# An antibody Fv against a Hyphomicrobiales acyl carrier protein

The surface this antibody covers on a Hyphomicrobiales acyl carrier protein centres on a helix bearing aromatic and aliphatic side chains. The helix runs into an acidic loop with exposed backbone, and neighbouring helical residues add more acidic and polar groups.

Target sequence: MQASFDSDRVLRWIVVYLAVISGEDSDTIDPDMPLSHFDLDSVDAVEMALQFETTFDRQIGAEFFLAANATVRGLAELIIANAAAHAD

Starting Fv: VH: QVQLVQSGGGVVQPRRSLRLSCAASGFTSSLEQYHWVRQAPGKGLEWVAVIIVHNGKTYYADSVKGRFTVSRDNSKNTLYLQMNSLRAEDTSVYYCARYQPIITEDFVAYSGFATWGQGTLVTVSS VL: QPVLTQPPSASGSPGQRVTISCSGSSSNIGGDDVNWYQQLPGTAPKLLIYSYNKRPSGVPDRFSGSKSGTSASLAISGLQSEDEAVYYCAALDRSLGRSLVFGGGTKLTVL

Here is the predicted structure of the unmutated complex.
């Protein structure tokens, strides 16, 4: 099933993904915490990008998931902004 | 396809220790978790513990907290269950099981334990 | 005593339909997913249903799952002699520090 592509759904997907890889409940993930809290490396970022593509039927550069200075919410906003700039 | 091959069981006296091994083959991912599930003779399944591949965090059932430790050797892709202060009620077949969630817009649809080891019997007997 | 409650036994004749219930609470089935496992004698459990109603590849479509409120159900239609096994439901329980919990198991006898 293909997910609708909007800021709220992308944010929720990111929160769930980060909760799974950290072994936390999604309710404990504060969207305003820094992405660097989760210690994603380049292999993690590639895997996350592939899972994103499967979920949203959209390609994304793995570098988005290495944006260490972004918050979890900020990452979702960057992804949506990038998709708007490259609208097909 | 991941396969899980277990070893290390046996007969042991109460208050002694035993370490079980579970060798995983195939690709691993940061989404994976490895679980231990046990089954006493003639009884049902009981969850024991988990290790999260990405960060090494572990969680334990109350019945084993403080006595059992899960660990993973990344170089051998092998999971261990260190069982200390063993009791008669720890007598069980111990399974390792692989858990790989699928993440969707519906906020996680996980696949459960699709891959299980063959089981290792531990008998705690005086 | 298991957190998830299943009947200890069930039975049916070949070709018939059998259902197996699993009762939980808001801290497990009510707020999370349900899996079902089949265990044949002397073997490891096999995943039969995940995400309360989905079948892994290789599981026949005569096995189906459903969930309502804090309860789940496994249905087996077209019952066959090889379905004789013990069936377990499982769910995450948030009240137990993210522990997974299993039902007590239901022994299915094919008459």
């Amino acid at each position: 099933m293909q997910a609708s592509f909007d800021s709220d759904r992308v944010l929720r997907w990111i929160v769930v993904y980060l909760a799974v890889i950290s072994g936390e409940d999604s309710d404990t993930i504060d969207p305003d915490m820094p992405l660097s809290h989760f210690d994603l490396d380049s292999v993690d970022a590639v895997e996350m990008a592939l899972q994103f593509e499967t979920t949203f039927d959209r390609q994304i550069g793995a570098e988005f998931f290495l944006a260490a200075n972004a918050t979890v919410r900020g990452l979702a906003e960057l992804i949506i902004a990038n998709a708007a700039a490259h609208a097909d | 396809q991941v396969q899980l091959v277990q070893s290390g069981g046996g007969v042991v006296q109460p208050r002694r220790s035993l370490r079980l091994s579970c060798a995983a083959s195939g690709f691993t991912s940061s989404l994976e978790q490895y679980h231990w599930v046990r089954q006493a003779p003639g009884k049902g399944l009981e969850w024991v513990a988990v290790i999260i591949v990405h960060n090494g965090k572990t969680y334990y059932a109350d019945s084993v907290k403080g006595r059992f430790t899960v660990s993973r050797d990344n170089s051998k892709n092998t999971l261990y269950l260190q069982m200390n202060s063993l009791r008669a009620e720890d007598t069980s077949v111990y399974y390792c099981a692989r858990y790989q969630p699928i993440i969707t817009e519906d906020f996680v649809a996980y696949s459960g334990f699709a891959t299980w080891g063959q089981g290792t019997l531990v008998t705690v007997s005086s | 005593q298991p957190v998830l409650t299943q009947p200890p036994s069930a039975s049916g004749s070949p070709g018939q339909r059998v259902t197996i219930s699993c009762s939980g609470s808001s801290s497990n089935i009510g707020g999370d997913d349900v899996n079902w496992y089949q265990q044949l004698p002397g073997t490891a459990p096999k995943l039969l249903i995940y995400s309360y109603n989905k079948r892994p590849s290789g599981v026949p479509d005569r096995f189906s799952g459903s969930k309502s409120g804090t309860s789940a159900s496994l249905a087996i239609s077209g019952l066959q002699s090889e379905d004789e096994a013990v069936y377990y439901c499982a769910a995450l329980d948030r009240s137990l520090g993210r522990s997974l919990v299993f039902g007590g198991g239901t022994k299915l006898t094919v008459l």

Antibody residues are marked HC (heavy chain) or LC (light chain), and unmarked residues belong to the target. Numbering is sequential along each chain. All structures and shifts in binding described here are computational predictions, not experimental observations.

At the start, HC L31, HC P101 and HC I103 cover the hydrophobic stretch from W13 to V20. CDR-H2 and CDR-L3 meet I21 to D25, while CDR-H1 hydrogen bonds to D44 and E47. Each mutant is made from, and compared with, the best design so far, called the parent.

## 1. HC S30D, K57R and T104D

The modelled interaction gets weaker with HC S30D, HC K57R and HC T104D. HC S30 hydrogen bonds to D44 and E47, whereas aspartate loses those bonds and brings negative charge close to D41 and D44, making repulsion a likely cause. HC R57 keeps the salt bridge to E24, and HC 104 stays peripheral. The parent is retained.

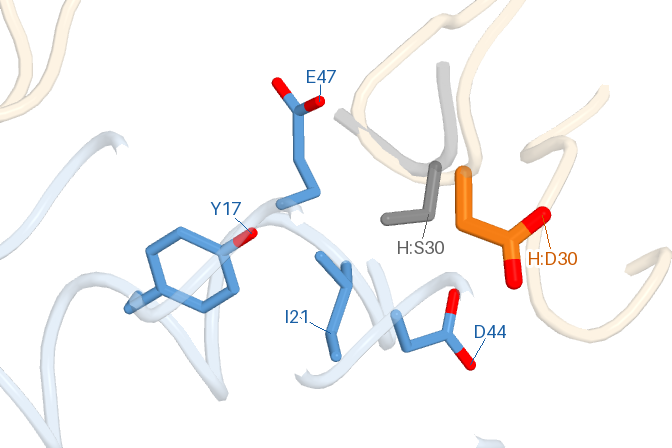
HC S30D near D44 and E47, with the old side chain gray, the new one orange and target residues blue. Dashes in these pictures mark polar contacts in a single prediction; some don't hold up in repeat predictions, and the text doesn't count them.

## 2. HC K57R, I103L and F107Y

Combining HC K57R, HC I103L and HC F107Y gives a predicted loss. In CDR-H3, HC I103 spans W13, V16, Y17 and V20, but leucine reaches only Y17, suggesting that shape matters as well as hydrophobicity. HC Y107 also loosens the phenylalanine's packing against R12 and V16, while HC R57 still pairs with E24. None of the changes is kept.

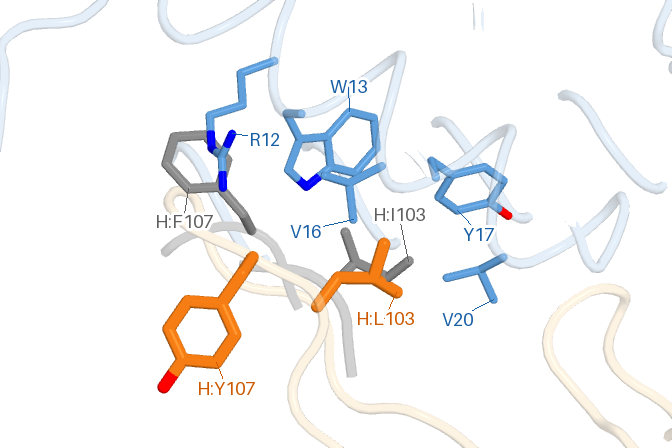
HC I103L and HC F107Y with R12, W13, V16, Y17 and V20.

## 3. HC I52F and H54F, LC R98W

Together, HC I52F, HC H54F and LC R98W are predicted to be beneficial. In CDR-H2, HC H54 lies against I21 and hydrogen bonds to the F38 backbone; phenylalanine trades that bond for broader packing across I21, L40 and D44. HC F52 rests on G23 as isoleucine does. LC W98 merely grazes G23, giving up the arginine's bond to that backbone and its salt bridge to D25.

The added packing plausibly outweighs these losses, though no change is isolated. This mutant becomes the parent.

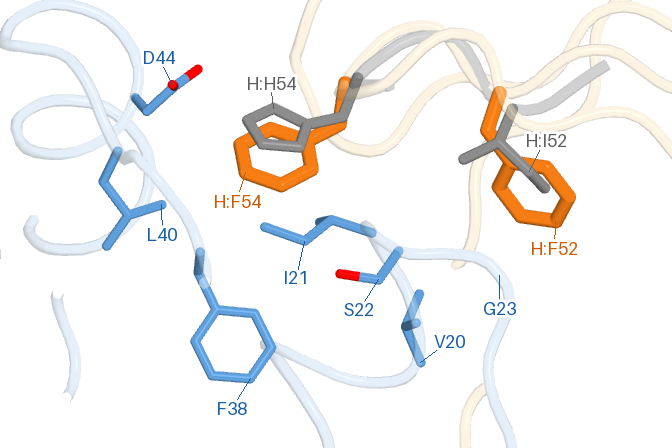
HC H54F and HC I52F with I21, G23, F38, L40 and D44.

## 4. HC L31M, F54N and Y59D

A large predicted loss follows HC L31M, HC F54N and HC Y59D. HC N54 keeps I21 but loses L40 and D44, and HC M31 exchanges Q51 for V20. HC D59 lacks the tyrosine's hydrogen bond to the G23 backbone, and the salt bridge from HC K57 to E24 disappears. A looser CDR-H2 probably outweighs the contacts gained elsewhere, and the parent stays.

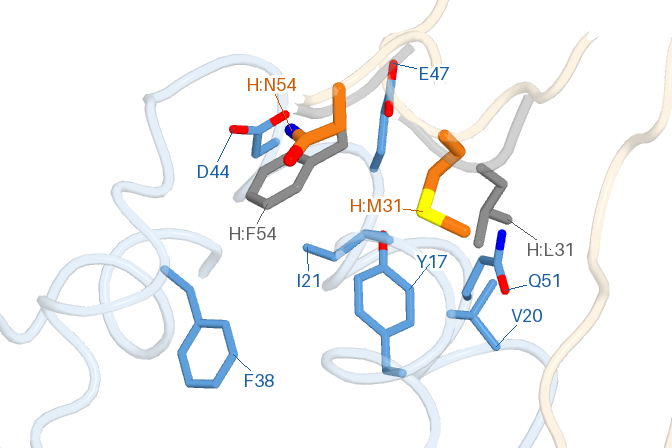
HC L31M and HC F54N with Y17, V20, I21, D44 and Q51.

## 5. HC F54L and K57R, LC R94K

HC F54L, HC K57R and LC R94K are predicted to be deleterious as a set. HC L54 contacts I21 and S22 but not L40 or D44, so leucine may be too small to replace the ring. HC R57 keeps E24 and adds contacts with S22 and G23, while LC K94 loses the arginine's contact with D25. The set is dropped.

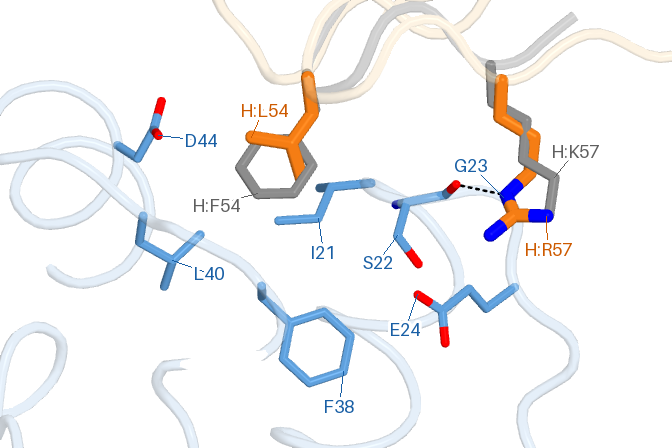
HC F54L and HC K57R with I21, S22, E24, L40 and D44.

## 6. HC E105D

On its own, HC E105D is predicted to be neutral. The shorter side chain keeps its charge and shifts from M1 to A3, suggesting that the exact contact with the target's N-terminus matters little. The parent keeps glutamate.

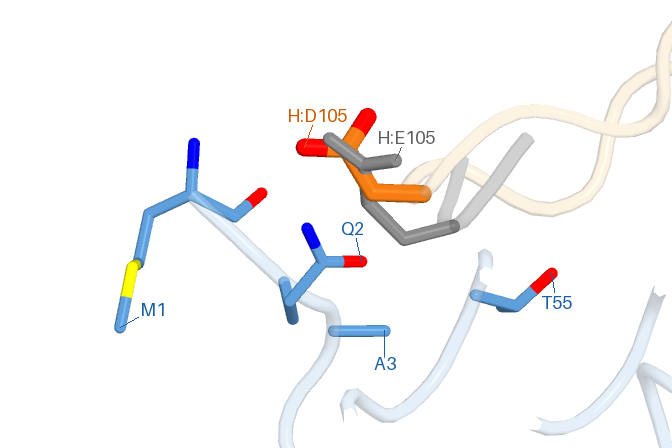
HC E105D with M1, Q2, A3 and T55.

## 7. HC L31Y, F52Q and F54L

With HC L31Y, HC F52Q and HC F54L, the modelled interaction gets much weaker. The parent's residues here cover Y17, I21, G23, L40, D44 and Q51, so much of the packing is at stake. The mutant cannot be placed reliably on the target, leaving its contacts and the cause uncertain. It is discarded.

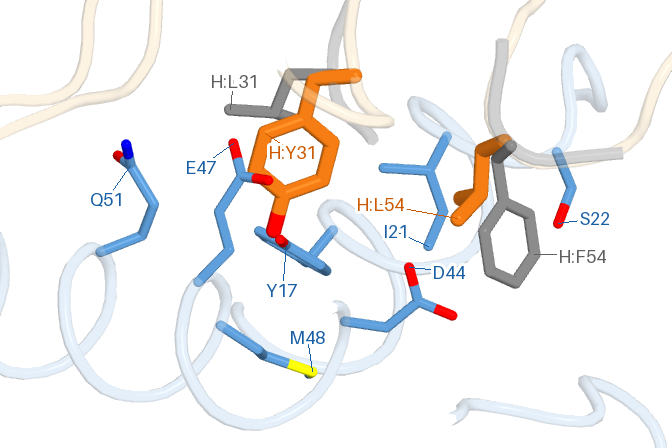
HC F54L and HC L31Y near Y17, I21, D44 and Q51, with the mutant laid onto the parent's pose.

## 8. HC S30N, I103H and T104R

Introducing HC S30N, HC I103H and HC T104R brings a large predicted loss. HC H103 leaves Y17 and V20 and only brushes Q51, as might be expected of a polar ring on a hydrophobic patch. HC R104 finds no lasting partner, and HC N30 bonds to D44 instead of E47. HC L31 also loses I21, and HC K57 its salt bridge. The parent stands.

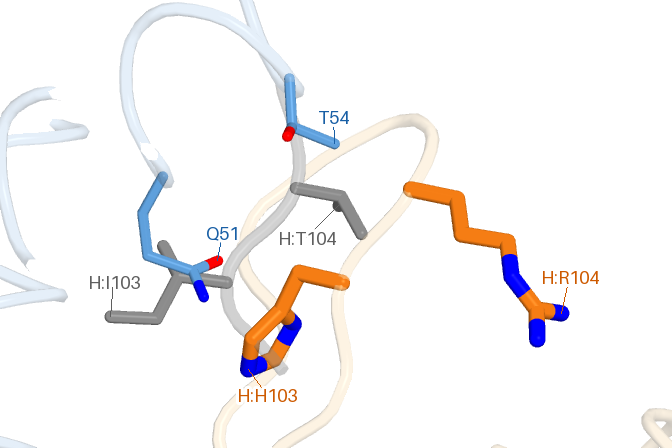
HC I103H and HC T104R near Q51 and T54, with the parent laid onto the mutant's pose.

## 9. HC S29R, L31K and Y59P

HC S29R, HC L31K and HC Y59P weaken the modelled interaction. HC K31 keeps Q51 and bonds to E47 through its backbone, but abandons Y17 and I21, which probably suit leucine better. HC P59 loses the bond to G23, and HC R29 replaces a hydrogen bond to E47 with packing, forming no salt bridge. These changes are not carried forward.

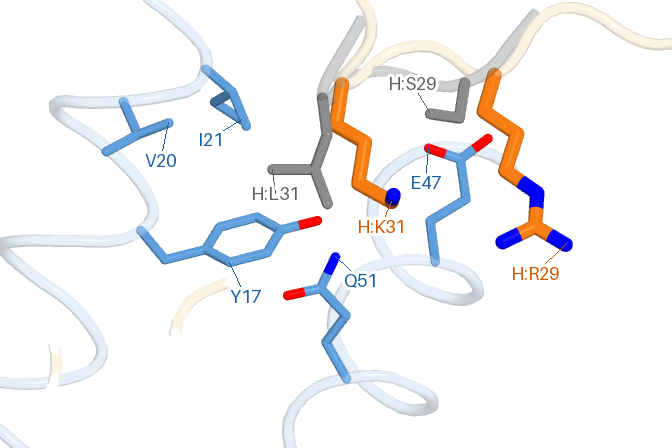
HC L31K and HC S29R with Y17, I21, E47 and Q51.

## 10. HC Q33R, I102T and F107G

The combination of HC Q33R, HC I102T and HC F107G gives a predicted gain. HC G107 gives up the ring's packing on R9, R12 and W13, while HC 33 and HC 102 make little or no contact before or after. Elsewhere, HC I103 gains packing and a backbone hydrogen bond with W13, and LC W98 reaches V20.

Removing the ring may let CDR-H3 settle against the helix, although the changes cannot be separated. All three enter the parent.

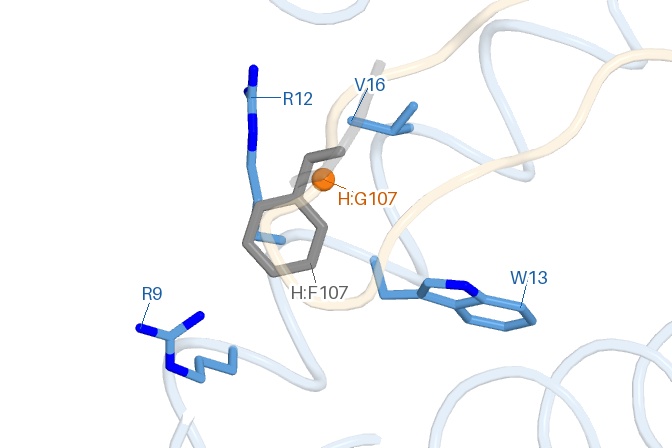
HC F107G with R9, R12, W13 and V16.

## 11. HC S30N and N55S, LC W98K

Predicted binding is about unchanged by HC S30N, HC N55S and LC W98K. HC N30 still bonds to D44, and HC S55 preserves the bond to the S22 backbone while adding a backbone bond with I21. LC K98 swaps the tryptophan's contacts with V20 and G23 for a salt bridge to D25. These exchanges may balance, and the parent remains.

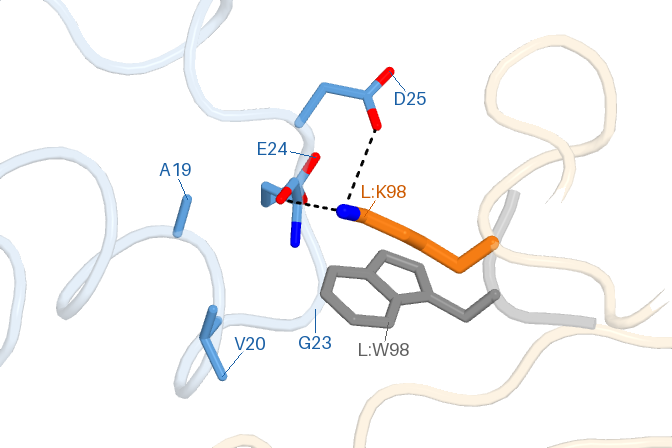
LC W98K with V20, G23, E24 and D25.

## 12. HC T104G

The single change HC T104G makes the modelled interaction stronger. Threonine and glycine both only skim W13 and T55, so direct contact does not explain it. Nearby, the HC E105 backbone gains a hydrogen bond to R9 as HC D106 loses its salt bridge there. Glycine's flexibility may allow a better loop conformation. This mutant is the new parent.

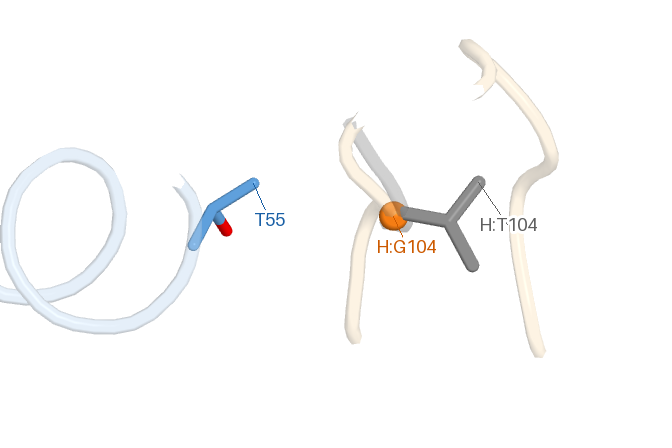
HC T104G beside T55.

## 13. LC R94K

LC R94K is predicted to be neutral. The arginine lies at the fringe of E24, D25 and S26, and lysine makes no stable contact, so there seems little to lose. The bond from HC E105 to R9 also disappears without evident cost. Arginine is kept.

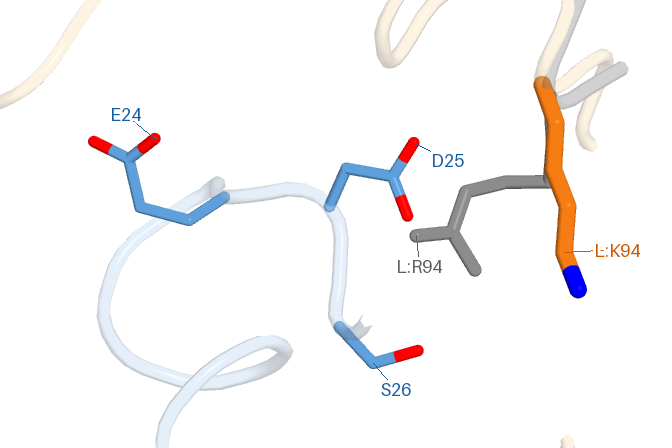
LC R94K with E24, D25 and S26.

## 14. HC N55Y

By itself, HC N55Y causes a large predicted loss. Tyrosine still lies against S22, but its hydrogen bond goes to the backbone of F38 instead of S22. Since asparagine and serine both make the S22 bond, this site appears to need a small polar side chain. The parent keeps asparagine.

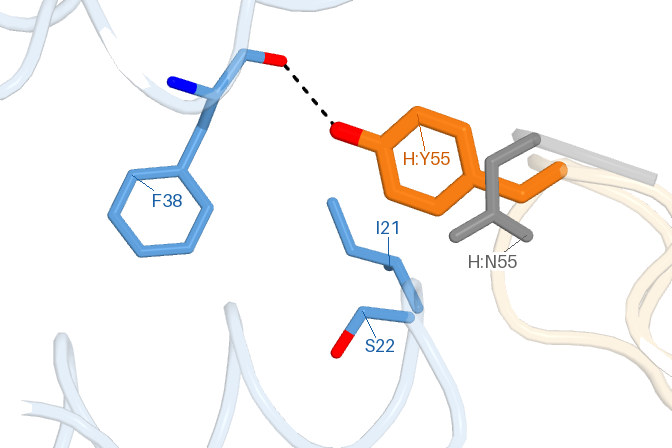
HC N55Y with I21, S22 and F38.

## 15. HC S29E, S30L and E105W

HC S29E, HC S30L and HC E105W are predicted to be strongly deleterious together. HC E29 loses the serine's packing on E47, perhaps through charge repulsion. HC L30 contacts D44 and E47, but its nonpolar side chain cannot hydrogen bond to D44. HC W105 leans on R9, losing the backbone bond there and the contact with F56. The mutant is set aside.

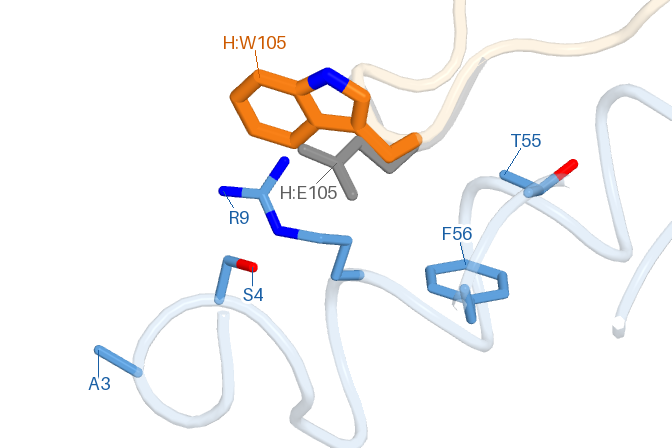
HC E105W with A3, R9, T55 and F56.

## 16. HC L31M, P101G and I103T

With HC L31M, HC P101G and HC I103T, the modelled interaction becomes far weaker. HC M31 keeps the leucine's partners, which points toward CDR-H3 as the cause. There, HC G101 largely loses the proline's contact with V20. HC T103 hydrogen bonds to W13 but no longer packs against it or bonds to T55. HC S30 also loses its bond to D44. The parent is unchanged.

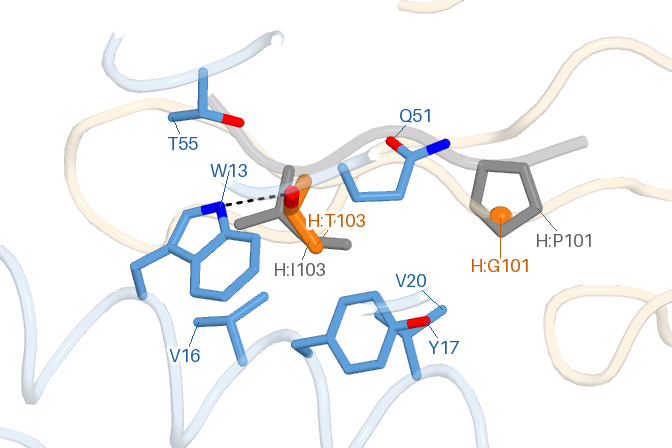
HC I103T and HC P101G with W13, V16, Y17, V20 and T55.

## 17. HC F52L, T102I and G104T

Pairing HC F52L with the reversions HC T102I and HC G104T yields a predicted loss. HC L52 only grazes G23, where the ring packs, while the reverted residues make little contact. Hydrogen bonds from HC I103 to T55 and LC W98 to G23 vanish, despite new contacts elsewhere. Given mutant 12, losing HC G104 probably contributes. The parent is retained.

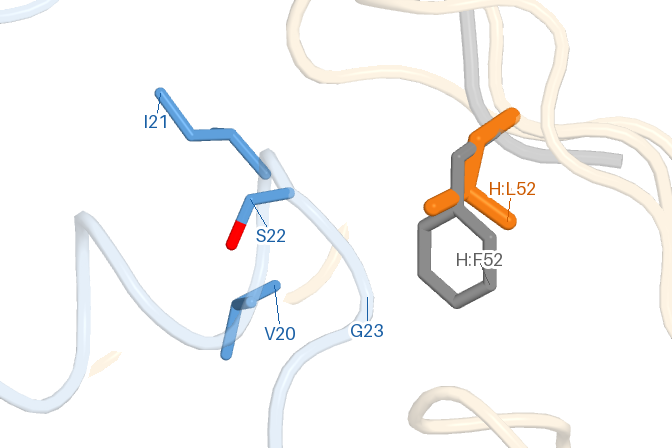
HC F52L with V20, I21, S22 and G23.

## What this target wants from a binder

The best design is mutant 12, carrying HC Q33R, HC I52F, HC H54F, HC I102T, HC T104G, HC F107G and LC R98W. It shows a large predicted gain over the start, and its interface is modelled with confidence.

Final Fv: VH: QVQLVQSGGGVVQPRRSLRLSCAASGFTSSLERYHWVRQAPGKGLEWVAVIFVFNGKTYYADSVKGRFTVSRDNSKNTLYLQMNSLRAEDTSVYYCARYQPTIGEDGVAYSGFATWGQGTLVTVSS VL: QPVLTQPPSASGSPGQRVTISCSGSSSNIGGDDVNWYQQLPGTAPKLLIYSYNKRPSGVPDRFSGSKSGTSASLAISGLQSEDEAVYYCAALDRSLGWSLVFGGGTKLTVL

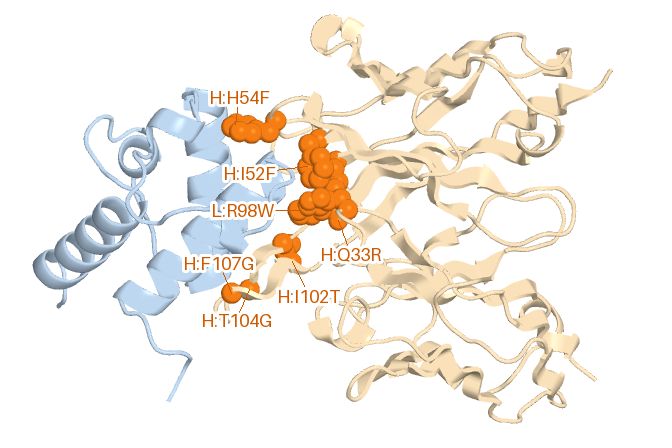
The final complex, with the target pale blue, the binder pale orange and side chains that differ from the start as orange spheres.

The predictions favor well-fitted hydrophobic side chains along the helix: HC L31 on Y17 and I21, HC P101 on V20, and HC I103 across W13, V16 and Y17. They favor aromatic rings at HC 54, over I21 and L40, and at HC 52, against G23. Most of these preferences are inferred from combined changes.

Around that core, they favor small polar residues at HC 30 and HC 55 to bond with D44 and the S22 backbone, tyrosine at HC 59 for the G23 backbone, and a positive charge at HC 57 for E24. Glycine is preferred at HC 104 and possibly HC 107, while LC 98 appears to accept tryptophan or lysine.

The predictions argue against acidic residues facing D44 and E47, polar replacements over the hydrophobic helix, and bulk at HC 55.